User: The target is a bacterial oxidoreductase, and the site spans helices, strands and neighbouring loops.

Target sequence: MTGKPVSVVTGAAHGIGRETAIRLAAEGFFVVAADRDEAVSEVAELTGGRAVQCDVTDPEAVQELADGLDRLDVLVNNAGVWEFIPLAETTVERYRRVMDINVLGSLLCLQTLTPVMARSGGGSIVNLTSFLAETTRAESGIYPAAKAAINALTRQAAVEYAELGIRVNAVGPGMIQTEGPVTCTGRRARSGTGVAATSRSAASAAPRTSPG

Starting minibinder, 75 residues: RPYDFDVEVDEDGRQILVNRATGERVPIPRGVVVLLTPSGVVMIFAMDRVLTVPVEPDMTVEEVVRRIREAVDAA

Structure prediction before any mutation:
């Protein structure tokens, strides 16, 4: 690494992961862009960083990613998959795909990369995997369950890693627009991005005893 | 760092922007995660967006938080 702070972005070949990698590089990070898609090599060219083909559900691949790091200051967990399958049609295979990529992948990255971050004096972890980039409501299937699991993992990791100087956070829909008690109508009125996370009632925020 | 700002997390998971030199502390709006960069920019992770806000060393914590809020509201 070049004496710069180091970031890892998973799911970095496309979408918000790619955007995140490019912006981190512009802000002075050495970026390690990880994705199972070969297109991630383009991100390394754009950022002047490194690309790693990595399936986040493969513990050996995640360990190899960790072994390639001298330091880690920021981890962005973004690898994930979205399926529009009603609950009644969610097969065991589709359940496993969604839970493995979104939830297990986030856990493996947390478990495997935090030792590097701790040795680096701490850092920040941002979990984006729970995020709904496209607003779908009626047929989200098990995705809300996967999102809830990631939010719970985030809260637990924040507790367990705090003494290591590691901050763990997740971005949740509807919360970016509230300033007092949580109002789950926190959707942006202008939808140039197509995000409608603010159109929900306070369901995710109704349990005020739930941190996050 | 190009500035004395840092981010702390309280027991409820809320981020608090602090200035280590002055002791000033202001909570960051809920629903976003911020990251201070070596270049003097605050990166803001909000839903499917990544926003940036430039920060100068002589800004107060209150001014930085106001800029974060304005960036989020504008997006």
């Amino acid at each position: 690494m070049t004496g710069k702070p180091v970031s890892v972005v998973t799911g970095a070949a496309h979408g918000i992961g790619r955007e995140t990698a490019i912006r981190l590089a512009a802000e002075g990070f050495f970026v390690v862009a990880a994705d199972r898609d070969e297109a991630v090599s383009e991100v390394a060219e754009l950022t002047g960083g490194r690309a790693v083909q990595c399936d986040v559900t493969d513990p050996e691949a995640v360990q190899e990613l960790a072994d390639g790091l001298d330091r880690l200051d920021v981890l962005v967990n973004n690898a994930g998959v979205w399926e529009f399958i009603p609950l009644a049609e969610t097969t065991v295979e589709r359940y496993r795909r969604v839970m493995d990529i979104n939830v297990l992948g986030s856990l493996l990255c947390l478990q495997t990369l935090t030792p590097v971050m701790a040795r680096s004096g701490g850092g920040s972890i941002v979990n984006l995997t729970s995020f709904l980039a496209e607003t779908t409501r009626a047929e989200s299937g098990i995705y809300p369950a996967a999102k809830a699991a990631i939010n719970a993992l985030t809260r637990q990791a924040a507790v367990e890693y705090a003494e290591l100087g590691i901050r763990v956070n997740a971005v949740g829909p509807g919360m970016i627009q509230t300033e007092g008690p949580v109002t789950c109508t926190g959707r942006r009125a202008r939808s140039g991005t197509g995000v409608a996370a603010t159109s929900r009632s306070a369901a995710s925020a109704a349990p005020r005893t739930s941190p996050g | 760092r190009p500035y004395d700002f840092d981010v702390e997390v309280d027991e409820d998971g809320r981020q608090i922007l602090v200035n280590r030199a002055t002791g000033e502390r202001v909570p960051i709006p809920r629903g976003v995660v911020v990251l201070l960069t070596p270049s003097g920019v605050v990166m803001i992770f909000a839903m499917d967006r990544v926003l940036t806000v430039p920060v100068e060393p002589d800004m107060t914590v209150e001014e930085v938080v106001r800029r974060i809020r304005e960036a989020v509201d504008a997006a």

How are its mutants judged?

Advisor: Each is compared with the template, the best design so far. All structures and binding changes are computed predictions about each mutant's interface, not measurements. Substitutions are always in the binder.

User: What does P29V+V33L do?

Advisor: P29 sits in a loop and V33 in strand 4, with unknown contacts because the starting design has no reliable placement on the target. The modelled interaction gets weaker. The mutant cannot be placed either, so contacts offer no explanation.

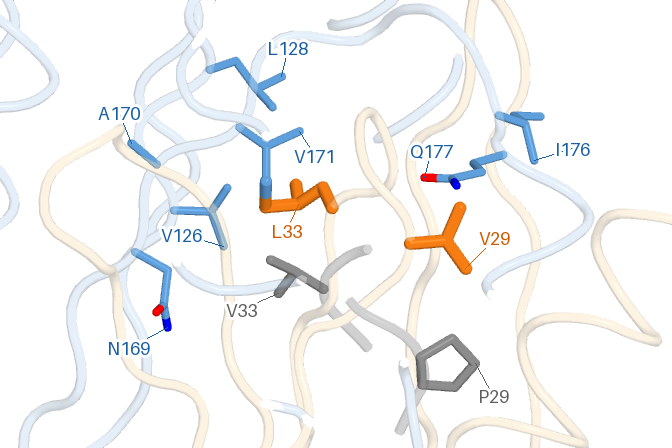
P29V+V33L near target V126, N169 and V171, with old side chains gray, new ones orange and target residues blue. Here and below, any dashes link polar atoms that lie close in one sampled model; the text follows the consensus of the predictions, so the two can differ.

User: And Q15H+V50Y+V72W?

Advisor: These positions lie in strand 2, strand 6 and the helix, again without known partners. Predicted binding weakens. Placement stays uncertain, leaving the cause open.

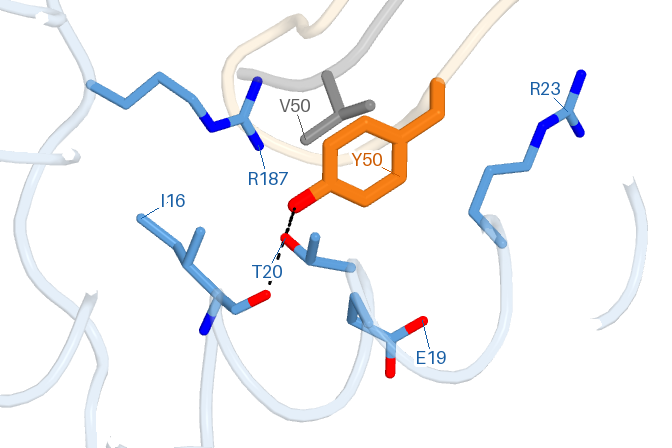
V50Y with target E19, T20 and R23.

User: What about Q15E+M47N+L51D?

Advisor: Q15 in strand 2, M47 in a loop and L51 in strand 6 have no established contacts. The modelled interaction becomes far stronger, and this mutant is the new template. E15 packs against target R167, forms a salt bridge with it and hydrogen-bonds to target N169. D51 forms a salt bridge with target R23, while N47 only brushes target V171, G172 and P173. Pairing carboxylates with arginines plausibly anchors the binder, though no substitution can take sole credit.

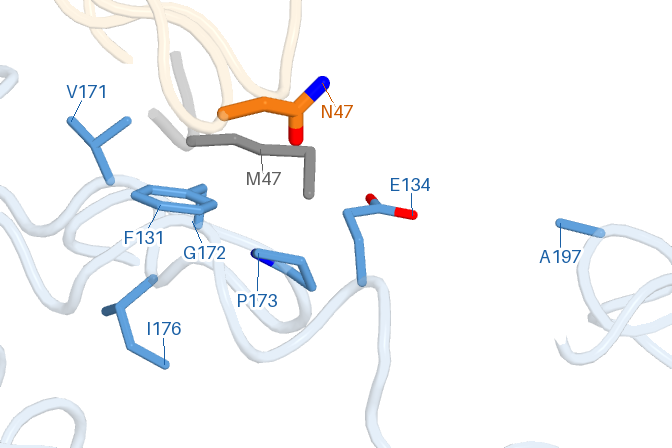
M47N beside target V171, G172 and P173.

User: How does T52V fare?

Advisor: T52, in strand 6, lightly contacts target R23 and E27. The predicted interaction is weaker. V52 packs against both, and the binder shifts: its V50 gains target T20, but T37 loses its packing on target F29, and S39 and V41 lose theirs on target E27. The local gain apparently costs more elsewhere.

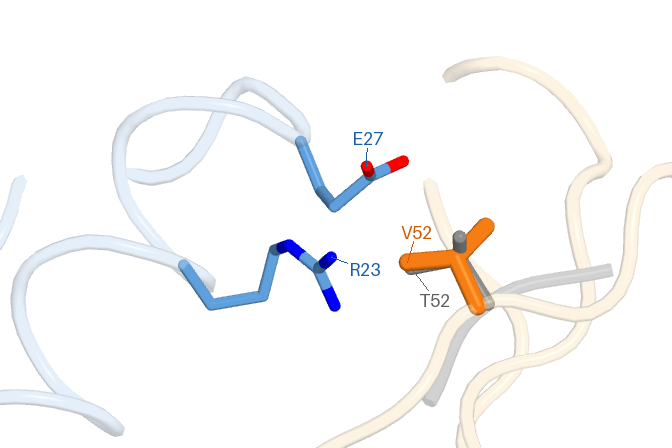
T52V with target R23 and E27.

User: What happens with T37H+M43F+N47H?

Advisor: T37 in strand 4 rests on target E27 and F29, M43 in strand 5 lies against target R23, L24 and E27, and N47 skims target V171 through P173. Modelled binding is far weaker, with no dependable placement. Rigid rings may fit poorly where threonine and flexible methionine sit, but their effects are not separated.

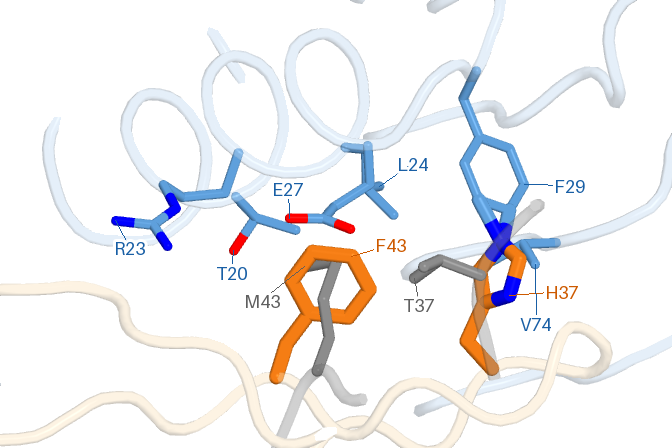
T37H+M43F near target R23, L24, E27 and F29.

User: And E15S+R49E?

Advisor: E15 engages target R167 and N169, while R49 in strand 6 grazes target I16. The computed interaction weakens sharply, and the binder's position becomes uncertain. Serine cannot form the salt bridge, a likely cost, although the charge reversal could contribute.

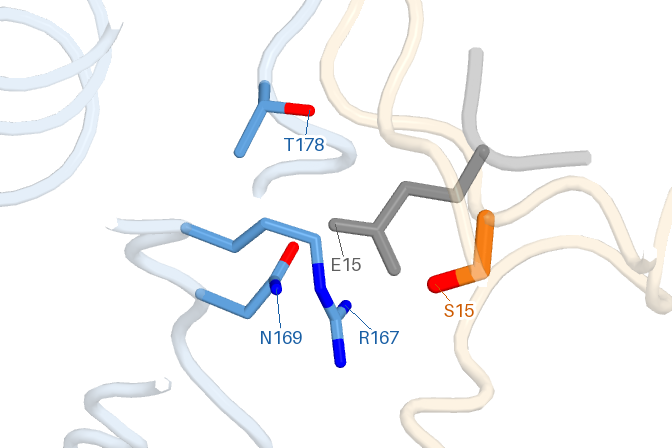
E15S, laid onto the template's pose, with target R167 and N169.

User: What does V9S+S39F+R49L give?

Advisor: V9 in strand 1 packs against target R167, and R49 is just within reach of target I16. Loop residue S39 holds target E27 through packing and hydrogen bonding, including between backbones. Predicted binding falls steeply, and no clear arrangement emerges. Losing valine's packing or replacing a small hydroxyl-bearing side chain with a ring could each hurt.

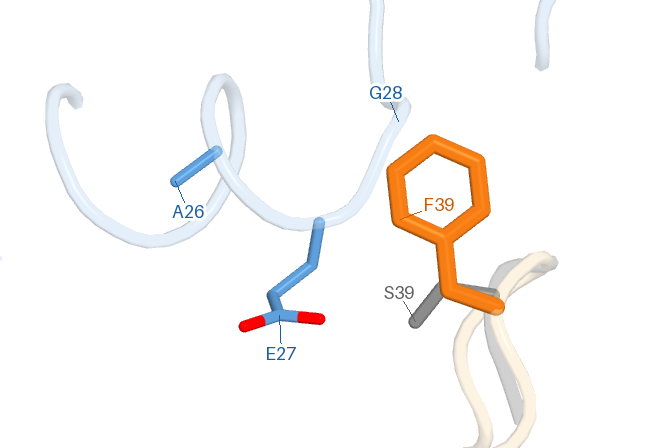
S39F beside target A26, E27 and G28.

User: How about E15Q+V33F+N47M?

Advisor: E15 pairs with target R167, V33 nestles against target V126, N169 and V171, and N47 makes only glancing contact. The modelled interaction is much weaker, without a trustworthy pose. Lost charge at position 15 and crowding at 33 are both plausible causes.

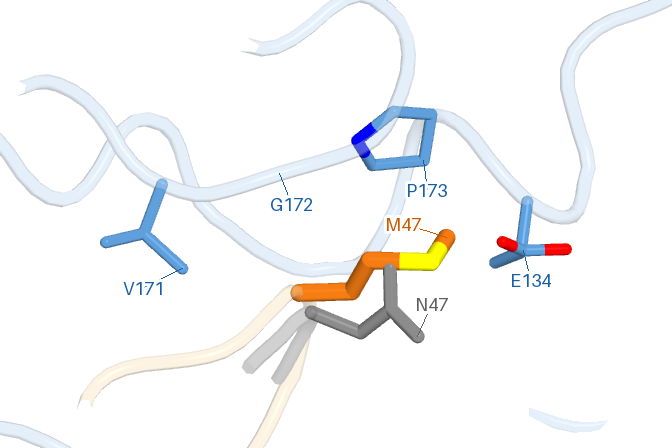
N47M, laid onto the template's pose, with target V171, G172 and P173.

User: And T37W+P38I?

Advisor: T37 contacts target E27 and F29, and the adjoining loop's P38 sits against target P5 and F29. Binding is predicted to be far weaker, and the new contacts are unresolved. Tryptophan may be too large, or removing proline may loosen the loop.

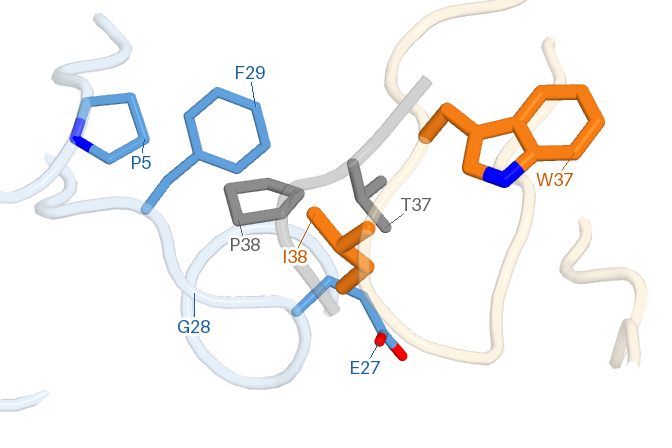
T37W+P38I, laid onto the template's pose, near target P5, E27 and F29.

User: What comes of D12F+E15G+F45H?

Advisor: Loop residue D12 has no consistent partner, E15 holds target R167 and N169, and F45 in strand 5 covers target T20, V126 and V171. The computed interaction weakens greatly, leaving no reliable placement. Glycine removes the salt bridge and histidine brings polarity to a largely hydrophobic patch, so either could be responsible.

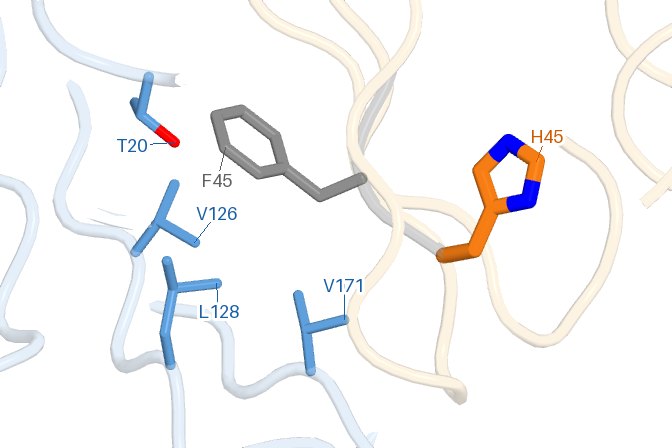
F45H, laid onto the template's pose, with target T20, V126, L128 and V171.

User: What about V7I+D12R?

Advisor: V7 in strand 1 leans on target R167, while D12 lacks a steady contact. The modelled interaction gets stronger, making this the template. The binder shifts, with I7 still against target R167 and R12 just reaching target E179. Isoleucine may cover the arginine's aliphatic stem better, or R12 may add electrostatic attraction, but the two are not isolated.

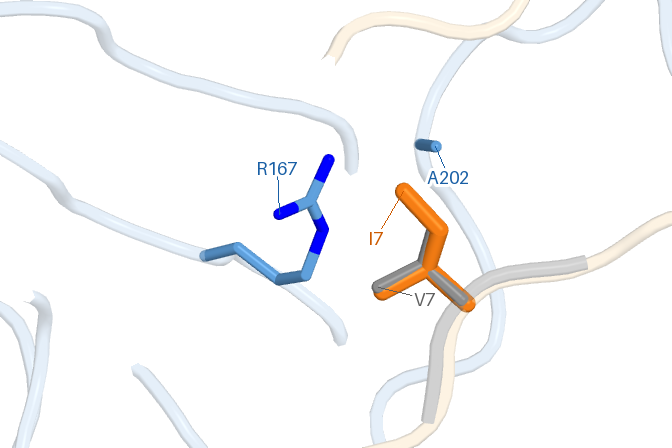
V7I near target R167 and A202, with the old binder laid onto the new pose.

User: And E11S+L36V?

Advisor: Loop residue E11 has no stable contact, and L36 in strand 4 only brushes target F29. Predicted binding becomes far weaker. Neither new residue steadily touches the target. The binder moves, its V50 gaining a backbone hydrogen bond to target R23 while S39 loses packing against target E27. These small changes do not readily explain so large a loss.

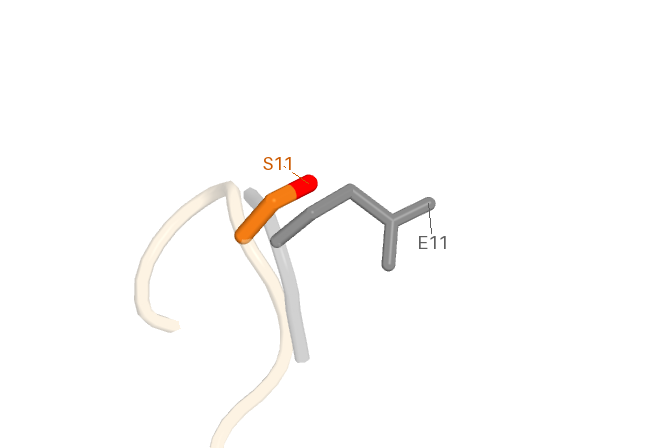
E11S, with the old binder laid onto the new pose and no target residue close enough to draw.

User: What does V41T do?

Advisor: V41, in strand 5, packs against target E27. The interaction strengthens in the prediction, and this mutant becomes the template. With a shift in pose, T41 keeps that packing and adds a hydrogen bond to the same glutamate. Threonine is close to valine in shape, so its hydroxyl probably supplies a polar partner without extra bulk.

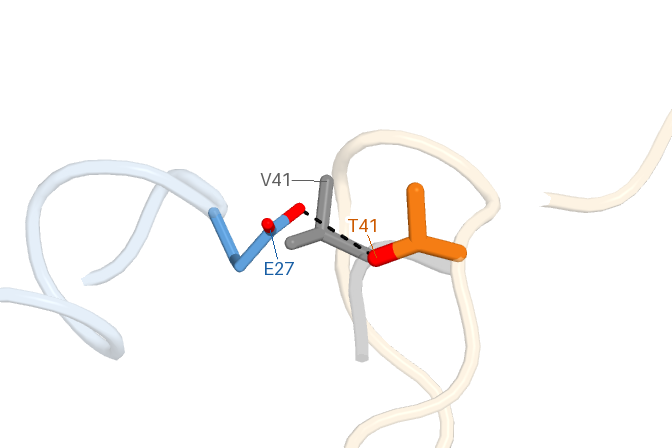
V41T beside target E27.

User: How does M43S+R49S fare?

Advisor: M43 spans target R23, L24 and E27, while R49 has marginal contact with target I16. Modelled binding drops heavily, and the pose is uncertain. Serine is probably too short to replace methionine's packing, though R49S may share responsibility.

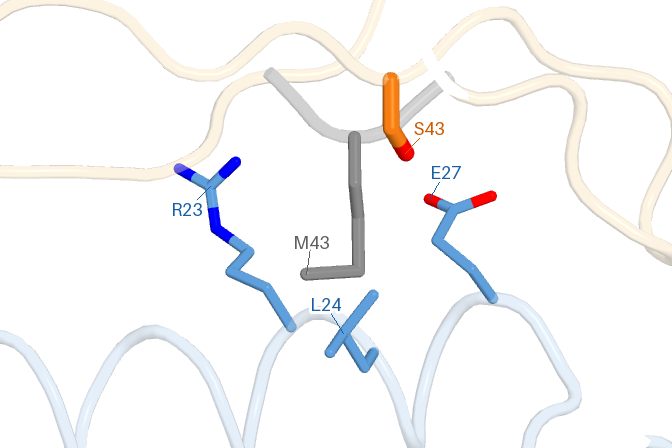
M43S with target R23, L24 and E27.

User: And E15Q alone?

Advisor: E15 has its salt bridge and packing with target R167, plus a hydrogen bond to target N169. The modelled interaction gets far weaker. Q15 keeps the hydrogen bond and packs against target V195, but lets go of target R167. As the binder shifts, its V34 loses a backbone hydrogen bond to that arginine and L35 leaves target V74. Glutamine is similar in size but neutral, suggesting that the charge holds this region in place.

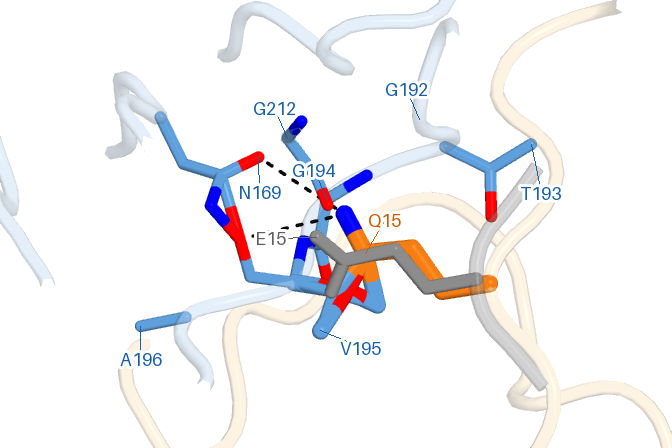
E15Q near target N169 and V195, with the old binder laid onto the new pose.

User: Which design is best overall?

Advisor: The template carrying V7I+D12R+Q15E+V41T+M47N+L51D, with a confidently predicted interface and a far stronger modelled interaction than the start.

Its sequence: RPYDFDIEVDERGREILVNRATGERVPIPRGVVVLLTPSGTVMIFANDRVDTVPVEPDMTVEEVVRRIREAVDAA

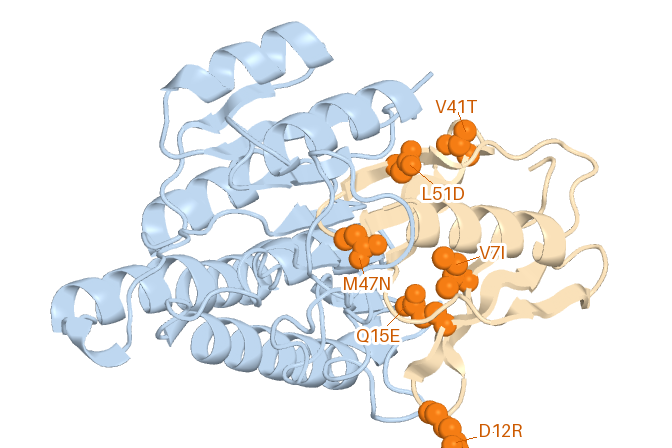
The whole final complex, with the target pale blue, the binder pale orange and side chains that differ from the start as orange spheres.

User: What does this target want from a binder?

Advisor: The predictions favor glutamate at binder position 15, paired with target R167 and N169. Aliphatic I7 and V9 and the backbone of V34 also engage that arginine.

Around target E27, they favor small hydroxyl side chains: binder S39, T41 and T52 all hydrogen-bond to it, and T52 also bonds to target R23. Binder D51's earlier salt bridge is not among the final contacts, so its role is less certain.

Nonpolar packing completes the interface. Binder V33 and F45 cover target V126 and V171, L35 meets target V74, M43 and V50 lie along the helix bearing target R23, and T37 and P38 rest on target F29.

The predictions argue most directly against neutralizing binder E15 or replacing T52 with valine. Bulky rings at 33, 37, 39 or 43, and polar replacements at 9, 43 or 45, also look unfavorable, though that evidence comes only from combined substitutions.